# Designing a helical minibinder against a MarR family regulator

The chemical problem at this site was to cover a long stretch of aromatic and aliphatic side chains while accommodating the charged and polar groups scattered along it. The target was a MarR family winged helix-turn-helix transcriptional regulator from Brevibacillus migulae, and the binder was an 83-residue miniprotein that met it mainly through helices 1 and 3.

Target sequence: MKRDTFAIRPMSLTELTPFLAKESPSLDLFLNFFGTYRVVSSTVEQHLEKFGLNEAKCSILMLLLRHQDGMAPSQLADFLNVTRGTVTSLIESLKHAGFVDRHPNRFDRRTVTIRLTEKGSEYITAFLSTVPKLREEILAQLEASSQIMRADESETSGKKPKKLAKG

Starting binder: MSKFPDGYFESIFNALLDNGDDEEELEEFAEEVLEKAKREKEKLKKDPDDDHAFLALFFIEFYIIFIEHFLDKIEEYKKKKKK

Here is the predicted structure of the unmutated complex.
């Protein structure tokens, strides 16, 4: 089960060698690939950070919004494909923020479920309402990045406005 | 229930490593990935009670934006190369 939609695997020097040799016609495309990835991922990450969230915390709150009776920490860990220790740390952080609480399982008091508080439910709902604006911001950042790159190419080529001596 | 694969970026990146000097083939592959992502998005909308679908809908939008923008960059590169 995979969760990380913005992950790319670490690159080795062997994988980079064809691009670094400058004989590869794909160096521009390689740089554009990573440039686009960085703009999208950093914009999403910054938006989450404005809400005090990261991908894992956001996913937990979204899951708990759909499961109002709660979910066990083991269910959250399995679903997110992270360790139990990681989920425990994430839950403590969310509990400290007032977004979740632990409740005894109704049929097995030896286990607990994690539930949204009213504050947590309102918070994740408000966050999800900002997704259209996040999409617009990503598109704006991608366009701004492209325009800066085109301007730099003009300056690098030594292109200056041509001045007609007399018309 | 199928999840949004973690390999969309990796798939296009590997295609770039393997076929970077054939930008037509790279573009065709990226278009196929885009269409798969759009079809997956529509499938995910049909199962609103599936947890994987719910989370994947949040992230698949950003993958689609990425792929569409990268396709624009491939097209720009092709035009510069042709003159």
């Amino acid at each position: 089960m995979k969760r990380d939609t913005f992950a790319i695997r670490p690159m080795s020097l062997t994988e980079l060698t064809p691009f670094l040799a400058k004989e590869s016609p794909s160096l521009d495309l390689f740089l554009n690939f990573f440039g686009t990835y960085r703009v999208v991922s950093s914009t999403v990450e910054q938006h989450l950070e404005k809400f005090g969230l990261n991908e894992a915390k956001c996913s937990i709150l979204m899951l708990l919004l759909r499961h109002q009776d709660g979910m066990a920490p083991s269910q959250l860990a399995d679903f997110l494909n992270v360790t139990r220790g990681t989920v425990t740390s994430l839950i403590e952080s969310l509990k400290h923020a007032g977004f979740v609480d632990r409740h005894p399982n109704r049929f097995d008091r030896r286990t607990v479920t994690i539930r949204l508080t009213e504050k947590g439910s309102e918070y994740i709902t408000a966050f999800l309402s900002t997704v259209p604006k996040l999409r617009e911001e990503i598109l704006a950042q991608l366009e701004a990045s492209s325009q800066i790159m085109r301007a730099d190419e003009s300056e690098t080529s030594g292109k200056k406005p041509k001045k007609l001596a007399k018309g | 229930m199928s999840k949004f694969p973690d390999g969309y970026f990796e798939s296009i990146f590997n295609a770039l490593l393997d076929n970077g000097d054939d930008e037509e083939e790279l573009e065709e592959f990226a278009e196929e990935v885009l269409e798969k992502a759009k079809r997956e998005k529509e499938k995910l909308k049909k199962d609103p009670d599936d947890d994987h679908a719910f989370l994947a809908l949040f992230f698949i939008e950003f993958y689609i934006i990425f792929i569409e923008h990268f396709l624009d960059k491939i097209e720009e590169y092709k035009k510069k190369k042709k003159k």

All structures and binding effects described here came from computation, not from measurement. At each step, a script made mutations in the parent sequence, meaning the best design up to that point.

## Helix 1 and the middle of helix 3

Step 1, Leu16Ala + Glu23Ser + Phe54Lys, sharply reduced predicted binding. Binder Leu16 had nestled among target Phe19, Leu29, Phe30 and Phe33, and binder Phe54 had rested against target Met62 and Arg66; Glu23 was peripheral. No reliable complex emerged, but shrinking one hydrophobic residue and putting a positive charge beside an arginine were both plausible costs.

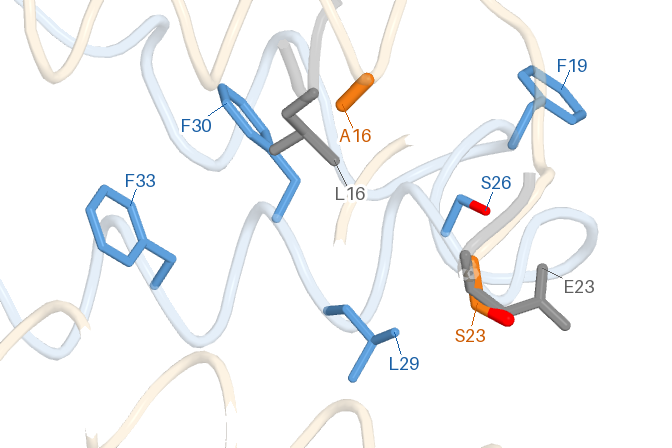
Leu16Ala + Glu23Ser near target Phe19, Leu29, Phe30 and Phe33, with old side chains gray, new ones orange and target residues blue. These views use one predicted model apiece and draw its polar contacts as dashes; some don't hold up in repeat predictions, and the text doesn't count them.

In step 2, Phe59Trp + Tyr63Phe improved predicted binding and became the parent sequence. The binder shifted, and Trp59 lay against target Val44 and Glu55, where phenylalanine had met Phe6 and Glu55. Position 63 gave up its faint contact with target Thr5 and Phe6. The larger indole may have filled the space better, although neither mutation was tested alone.

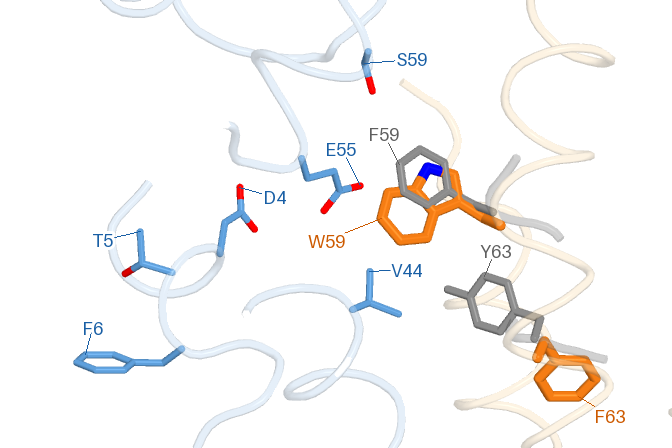
Phe59Trp + Tyr63Phe with target Thr5, Phe6, Val44 and Glu55.

With Phe54Leu + Glu61Asp + Lys73Phe in step 3, predicted binding was greatly reduced, and the binder could not be placed with confidence. In the parent, Phe54 covered target Met62, Glu61 formed a salt bridge with target Arg135, and Lys73 donated a hydrogen bond to target Ser146. A phenyl ring could not make that bond, though the loss could not be assigned to one mutation.

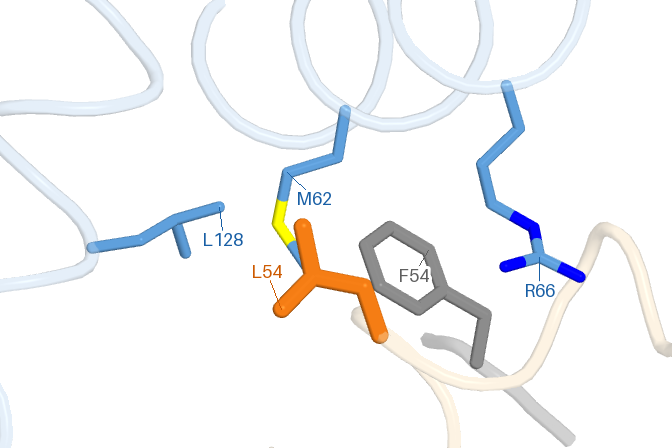
Phe54Leu overlaid on the parent's pose, beside target Met62, Arg66 and Leu128.

Step 4 introduced Leu16Asp + His52Phe and strongly reduced predicted binding, again leaving the binding mode uncertain. Binder His52 had leaned on target Phe79, a reasonable neighbour for another ring. Aspartate at 16 was the likelier problem, since burying a carboxylate among target Leu29, Phe30 and Phe33 would strip away its water without supplying a polar partner.

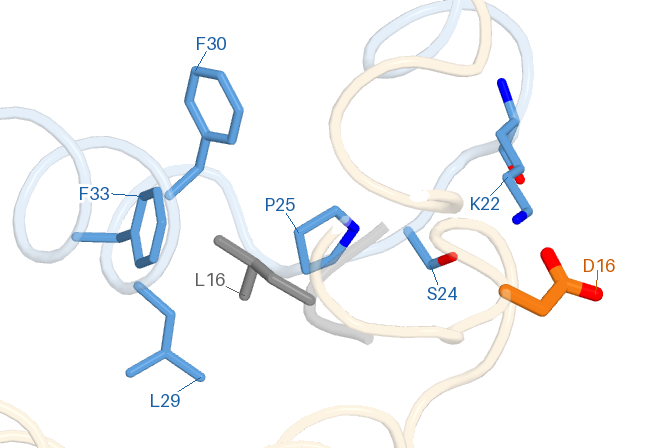
Leu16Asp overlaid on the parent's pose, near target Leu29, Phe30 and Phe33.

## The approach to helix 3

Predicted binding was also much reduced by Asp50Ser + Ile67Ala in step 5, which yielded no dependable complex. Binder Asp50 had only grazed target Arg66, and Ile67 had no consistent target partner, so the contacts did not explain the result. Ile67 may have supported the binder's own fold.

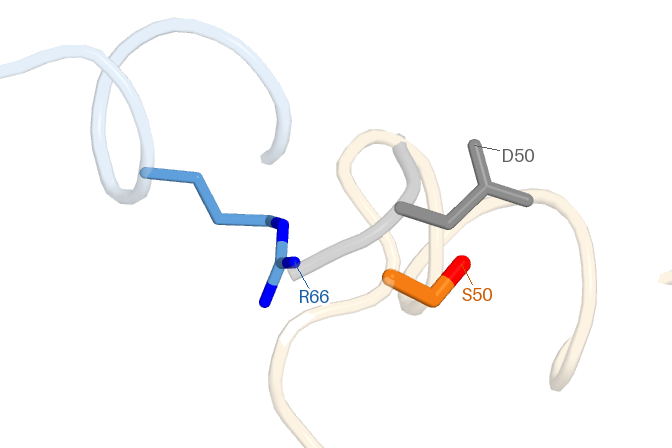
Asp50Ser overlaid on the parent's pose, beside target Arg66.

Step 6, Gly20Val + Pro48Trp + Leu55Lys, reduced predicted binding by a wide margin. Binder Val20 gained contact with target Pro18 and Phe19, and Trp48 kept the backbone hydrogen bond to target Arg66. However, Lys55 left the site that leucine had filled between target Ser59, Met62 and Leu63, and lay against Phe79. The binder moved, and its Phe58 lost target Leu128. A charge was probably ill suited to this largely nonpolar site.

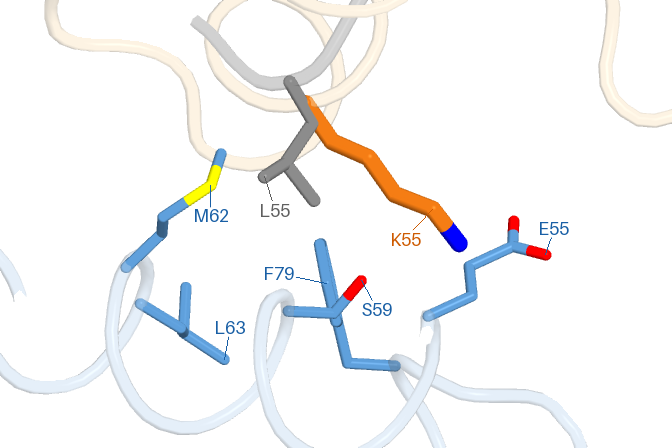
Leu55Lys with target Ser59, Met62, Leu63 and Phe79.

## Along helix 3

Phe66Leu + His69Tyr + Lys73Val, in step 7, left predicted binding greatly reduced. Binder Leu66 still met target Phe33, Thr36 and Tyr37, and Tyr69 kept histidine's contacts while adding a hydrogen bond to the target Leu142 backbone. Val73 retained target Asn32 but lost the bond to Ser146. Elsewhere, binder Glu76 lost its salt bridge to target Arg150, and Phe58 lost target Leu128. The added hydrogen bond evidently did not compensate.

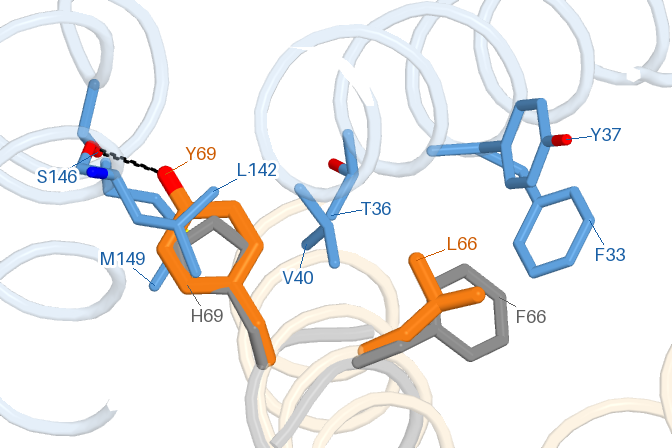
Phe66Leu + His69Tyr with target Phe33, Thr36, Tyr37, Leu142 and Ser146.

Step 8 combined Phe66Leu + Phe70Tyr, and predicted binding was heavily reduced. In a shifted pose, binder Leu66 kept its neighbours and added target Val40, while Tyr70 stayed against target Phe33. No lost contact accounted for this. Phe66Leu was shared with step 7, suggesting that a flat ring suited target Phe33 and Tyr37 better than a branched chain.

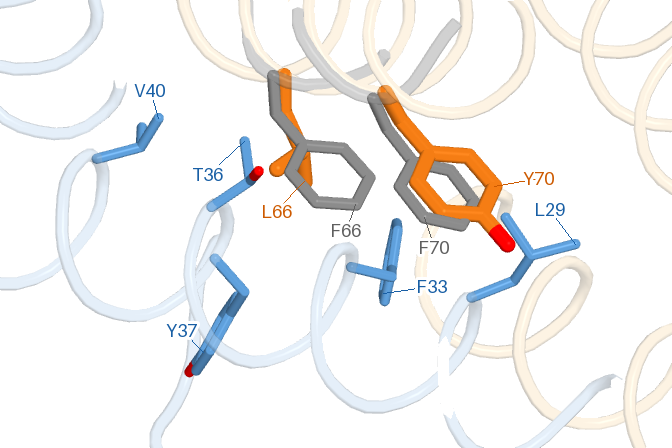
Phe66Leu + Phe70Tyr with target Phe33, Thr36, Tyr37 and Val40.

In step 9, Phe54Glu + His69Ser reduced predicted binding severely, and no credible arrangement was found. Glutamate might have paired with target Arg66, but offered little nonpolar cover for Met62. Serine was probably too small to replace binder His69, which had spanned target Thr36 and Leu142 and hydrogen bonded to Ser146.

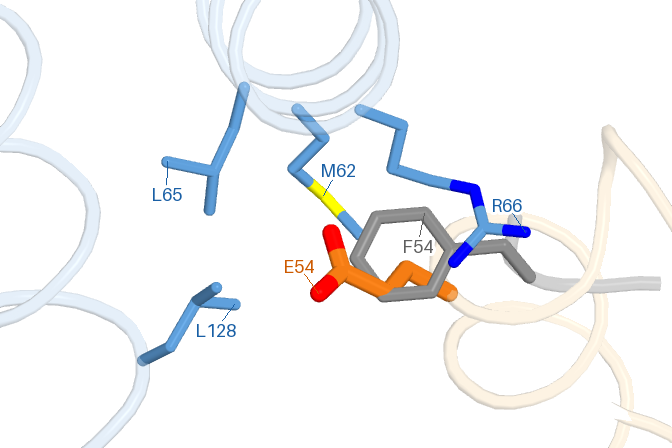
Phe54Glu overlaid on the parent's pose, near target Met62 and Arg66.

Step 10, Asp50Asn + Lys73Ser + Ile74Leu, reduced predicted binding, though less steeply. Binder Asn50 remained at the edge of target Arg66, and Leu74 made firmer contact with target Leu29. Ser73 hydrogen bonded to target Asn32 but no longer to Ser146, hinting that polarity without length was insufficient there.

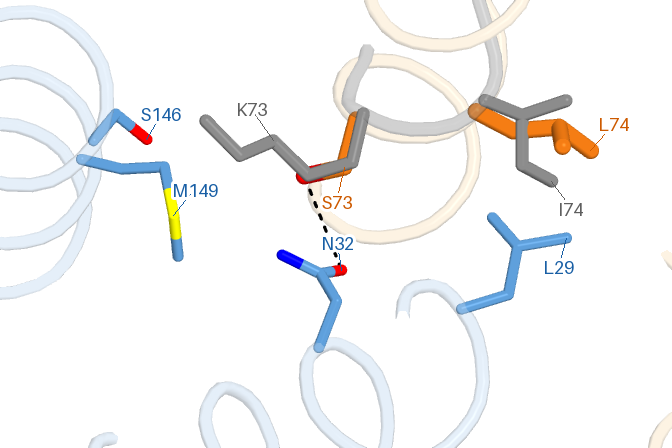
Lys73Ser + Ile74Leu with target Leu29, Asn32 and Ser146.

Predicted binding was likewise reduced in step 11 by Leu17Ala + Lys73Thr. Binder Leu17 had covered target Phe19, whereas alanine merely brushed Lys22. Thr73 remained against target Asn32 without a hydrogen bond to Ser146. Either shortened side chain could have been responsible.

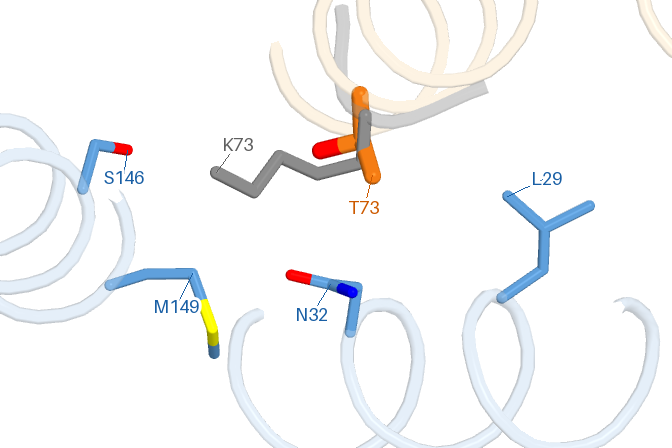
Lys73Thr with target Asn32 and Ser146.

## The start of helix 3 and the face of helix 1

Step 12, Pro48Asn + His52Glu + Phe54Leu, left predicted binding essentially unchanged, so the parent sequence was kept. Binder Asn48 preserved the backbone bond to target Arg66, and Glu52 stayed against target Phe79. Leu54 held target Met62 but released Arg66, as did the backbone of binder Asp49 and the salt bridge from Asp51. Those Arg66 contacts thus seemed dispensable here, and Phe54Leu alone was unlikely to explain step 3.

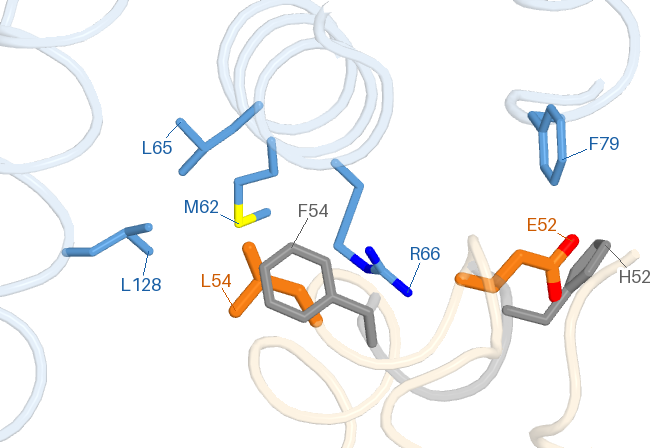
Phe54Leu + His52Glu with target Met62, Arg66 and Phe79.

Phe13Ile + Leu55Phe + Glu61Asp greatly reduced predicted binding in step 13. Binder Ile13 met target Met11 instead of Phe30 and Phe33. Phe55 kept leucine's neighbours and added target Phe79, but nearby binder Phe58 lost target Phe127 and Leu128, perhaps through crowding. Asp61 preserved the salt bridge to target Arg135, making the disrupted hydrophobic contacts the more likely cause.

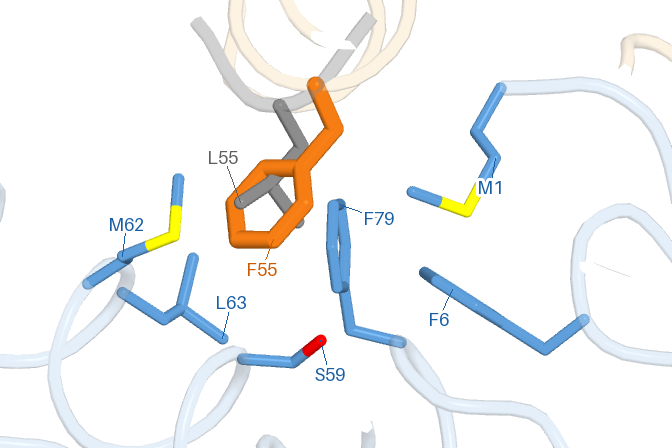
Leu55Phe with target Ser59, Met62, Leu63 and Phe79.

After Ile12Leu + His52Lys in step 14, predicted binding was about the same, and neither mutation was carried forward. Binder Leu12 still touched target Phe33, Lys52 still touched target Phe79, and binder Phe4 picked up target Phe6. Having accepted either charge, position 52 appeared permissive, perhaps because the side chain's tip could remain in water.

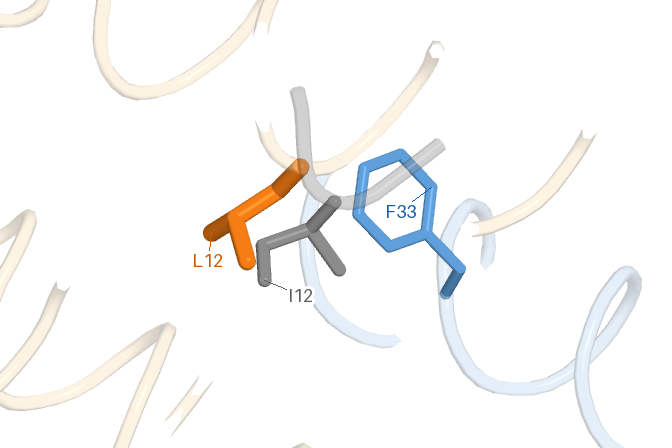
Ile12Leu beside target Phe33.

## The binder's N-terminus and the helical contacts

Step 15, Pro5Val + Phe70Tyr + Lys73Gln, improved predicted binding, and this variant became the parent sequence. Binder Tyr70 kept target Phe33, added Asn32 and formed a hydrogen bond to the Leu29 backbone that had been absent in step 8. Gln73 stayed against target Asn32 and bonded to Thr36 in place of Ser146, so that particular partner was not essential. Val5 made no lasting target contact, but binder Met1 settled against target Tyr37 and Ser41. Any of these changes could have contributed.

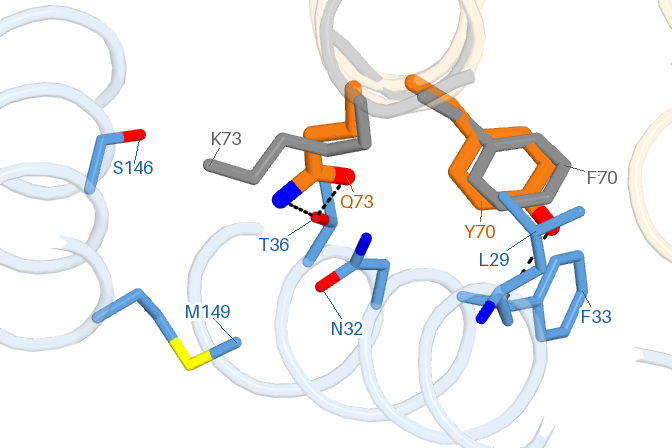
Lys73Gln + Phe70Tyr with target Leu29, Asn32, Phe33, Thr36 and Ser146.

In step 16, Met1Ile + Gln73Asn + Lys83Gln reduced predicted binding. Binder Ile1 kept the backbone bond to target Tyr37 but lost methionine's close fit against Tyr37 and Val40. Asn73 hydrogen bonded to both target Asn32 and Thr36, while binder Ile65 lost target Ile138. Position 83 stayed clear of the target. The lost nonpolar contact may have outweighed the extra polar bond.

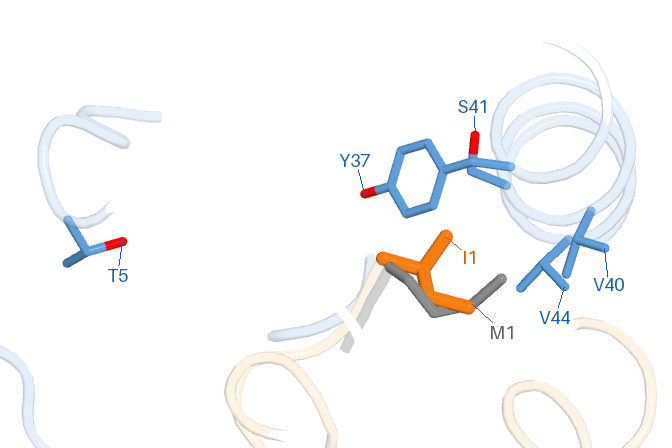
Met1Ile with target Tyr37, Val40 and Ser41.

Predicted binding was sharply reduced by Phe9Ile + Phe13Lys + Glu61Leu in step 17. Binder Ile9 retained target Tyr37. Phe13 had sat among target Phe6, Phe30, Phe33 and Phe34, but lysine kept only Phe33, and Leu61 forfeited the salt bridge to target Arg135. Putting a charge in an aromatic cluster and removing one from an ion pair probably both hurt, despite small gains elsewhere.

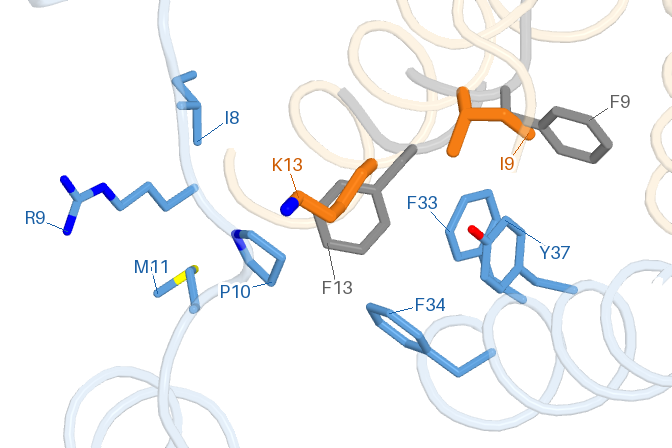
Phe13Lys + Phe9Ile with target Phe33, Phe34 and Tyr37.

Step 18, Phe13Met + Asp51Trp + Ile74Trp, markedly reduced predicted binding and gave no trustworthy structure. Methionine removed the ring from the same aromatic cluster. Binder Asp51 had fitted against target Leu63 and Phe79 while pairing with Arg66 and His67, and Ile74 had skimmed target Leu29. Tryptophan may have been too bulky at either position.

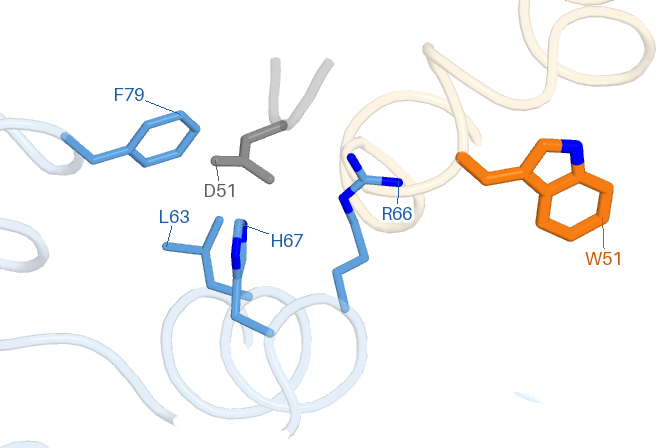
Asp51Trp overlaid on the parent's pose, among target Leu63, Arg66, His67 and Phe79.

## The whole interface

The best design came from step 15 and carried Pro5Val + Phe59Trp + Tyr63Phe + Phe70Tyr + Lys73Gln. Its predicted binding was greatly improved over the starting binder, and its interface was modelled with confidence.

Final binder: MSKFVDGYFESIFNALLDNGDDEEELEEFAEEVLEKAKREKEKLKKDPDDDHAFLALFWIEFFIIFIEHYLDQIEEYKKKKKK

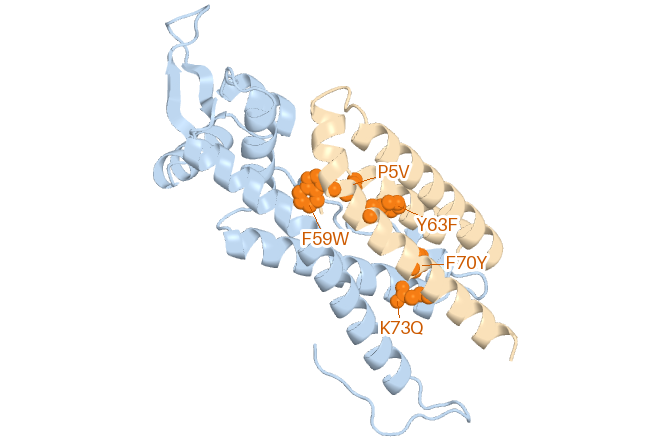
The final complex, with the target pale blue, the binder pale orange and side chains that differ from the start shown as orange spheres.

The predictions favored an extended hydrophobic face, although grouped mutations left each position's role an inference. On binder helix 1, that meant an aromatic ring at 13 and leucine at 16 against the target's Phe30 and Phe33. On helix 3, it meant a nonpolar residue at 54, leucine at 55, tryptophan at 59 and phenylalanine at 66. Binder Phe58 and Phe62 were never varied, but covered the target's patch from Phe127 to Ile138.

Polar groups were favored where the target offered partners: an acid at binder position 61 for Arg135, histidine at 69 for Ser146, tyrosine at 70 for the Leu29 backbone, and a long polar side chain such as glutamine at 73 beside Asn32 and Thr36. Positions 12, 48 and 52 appeared tolerant. The predictions argued against charges at 13, 16, 54 or 55, against short or nonpolar residues at 73, and against giving up a close hydrophobic fit for one more hydrogen bond.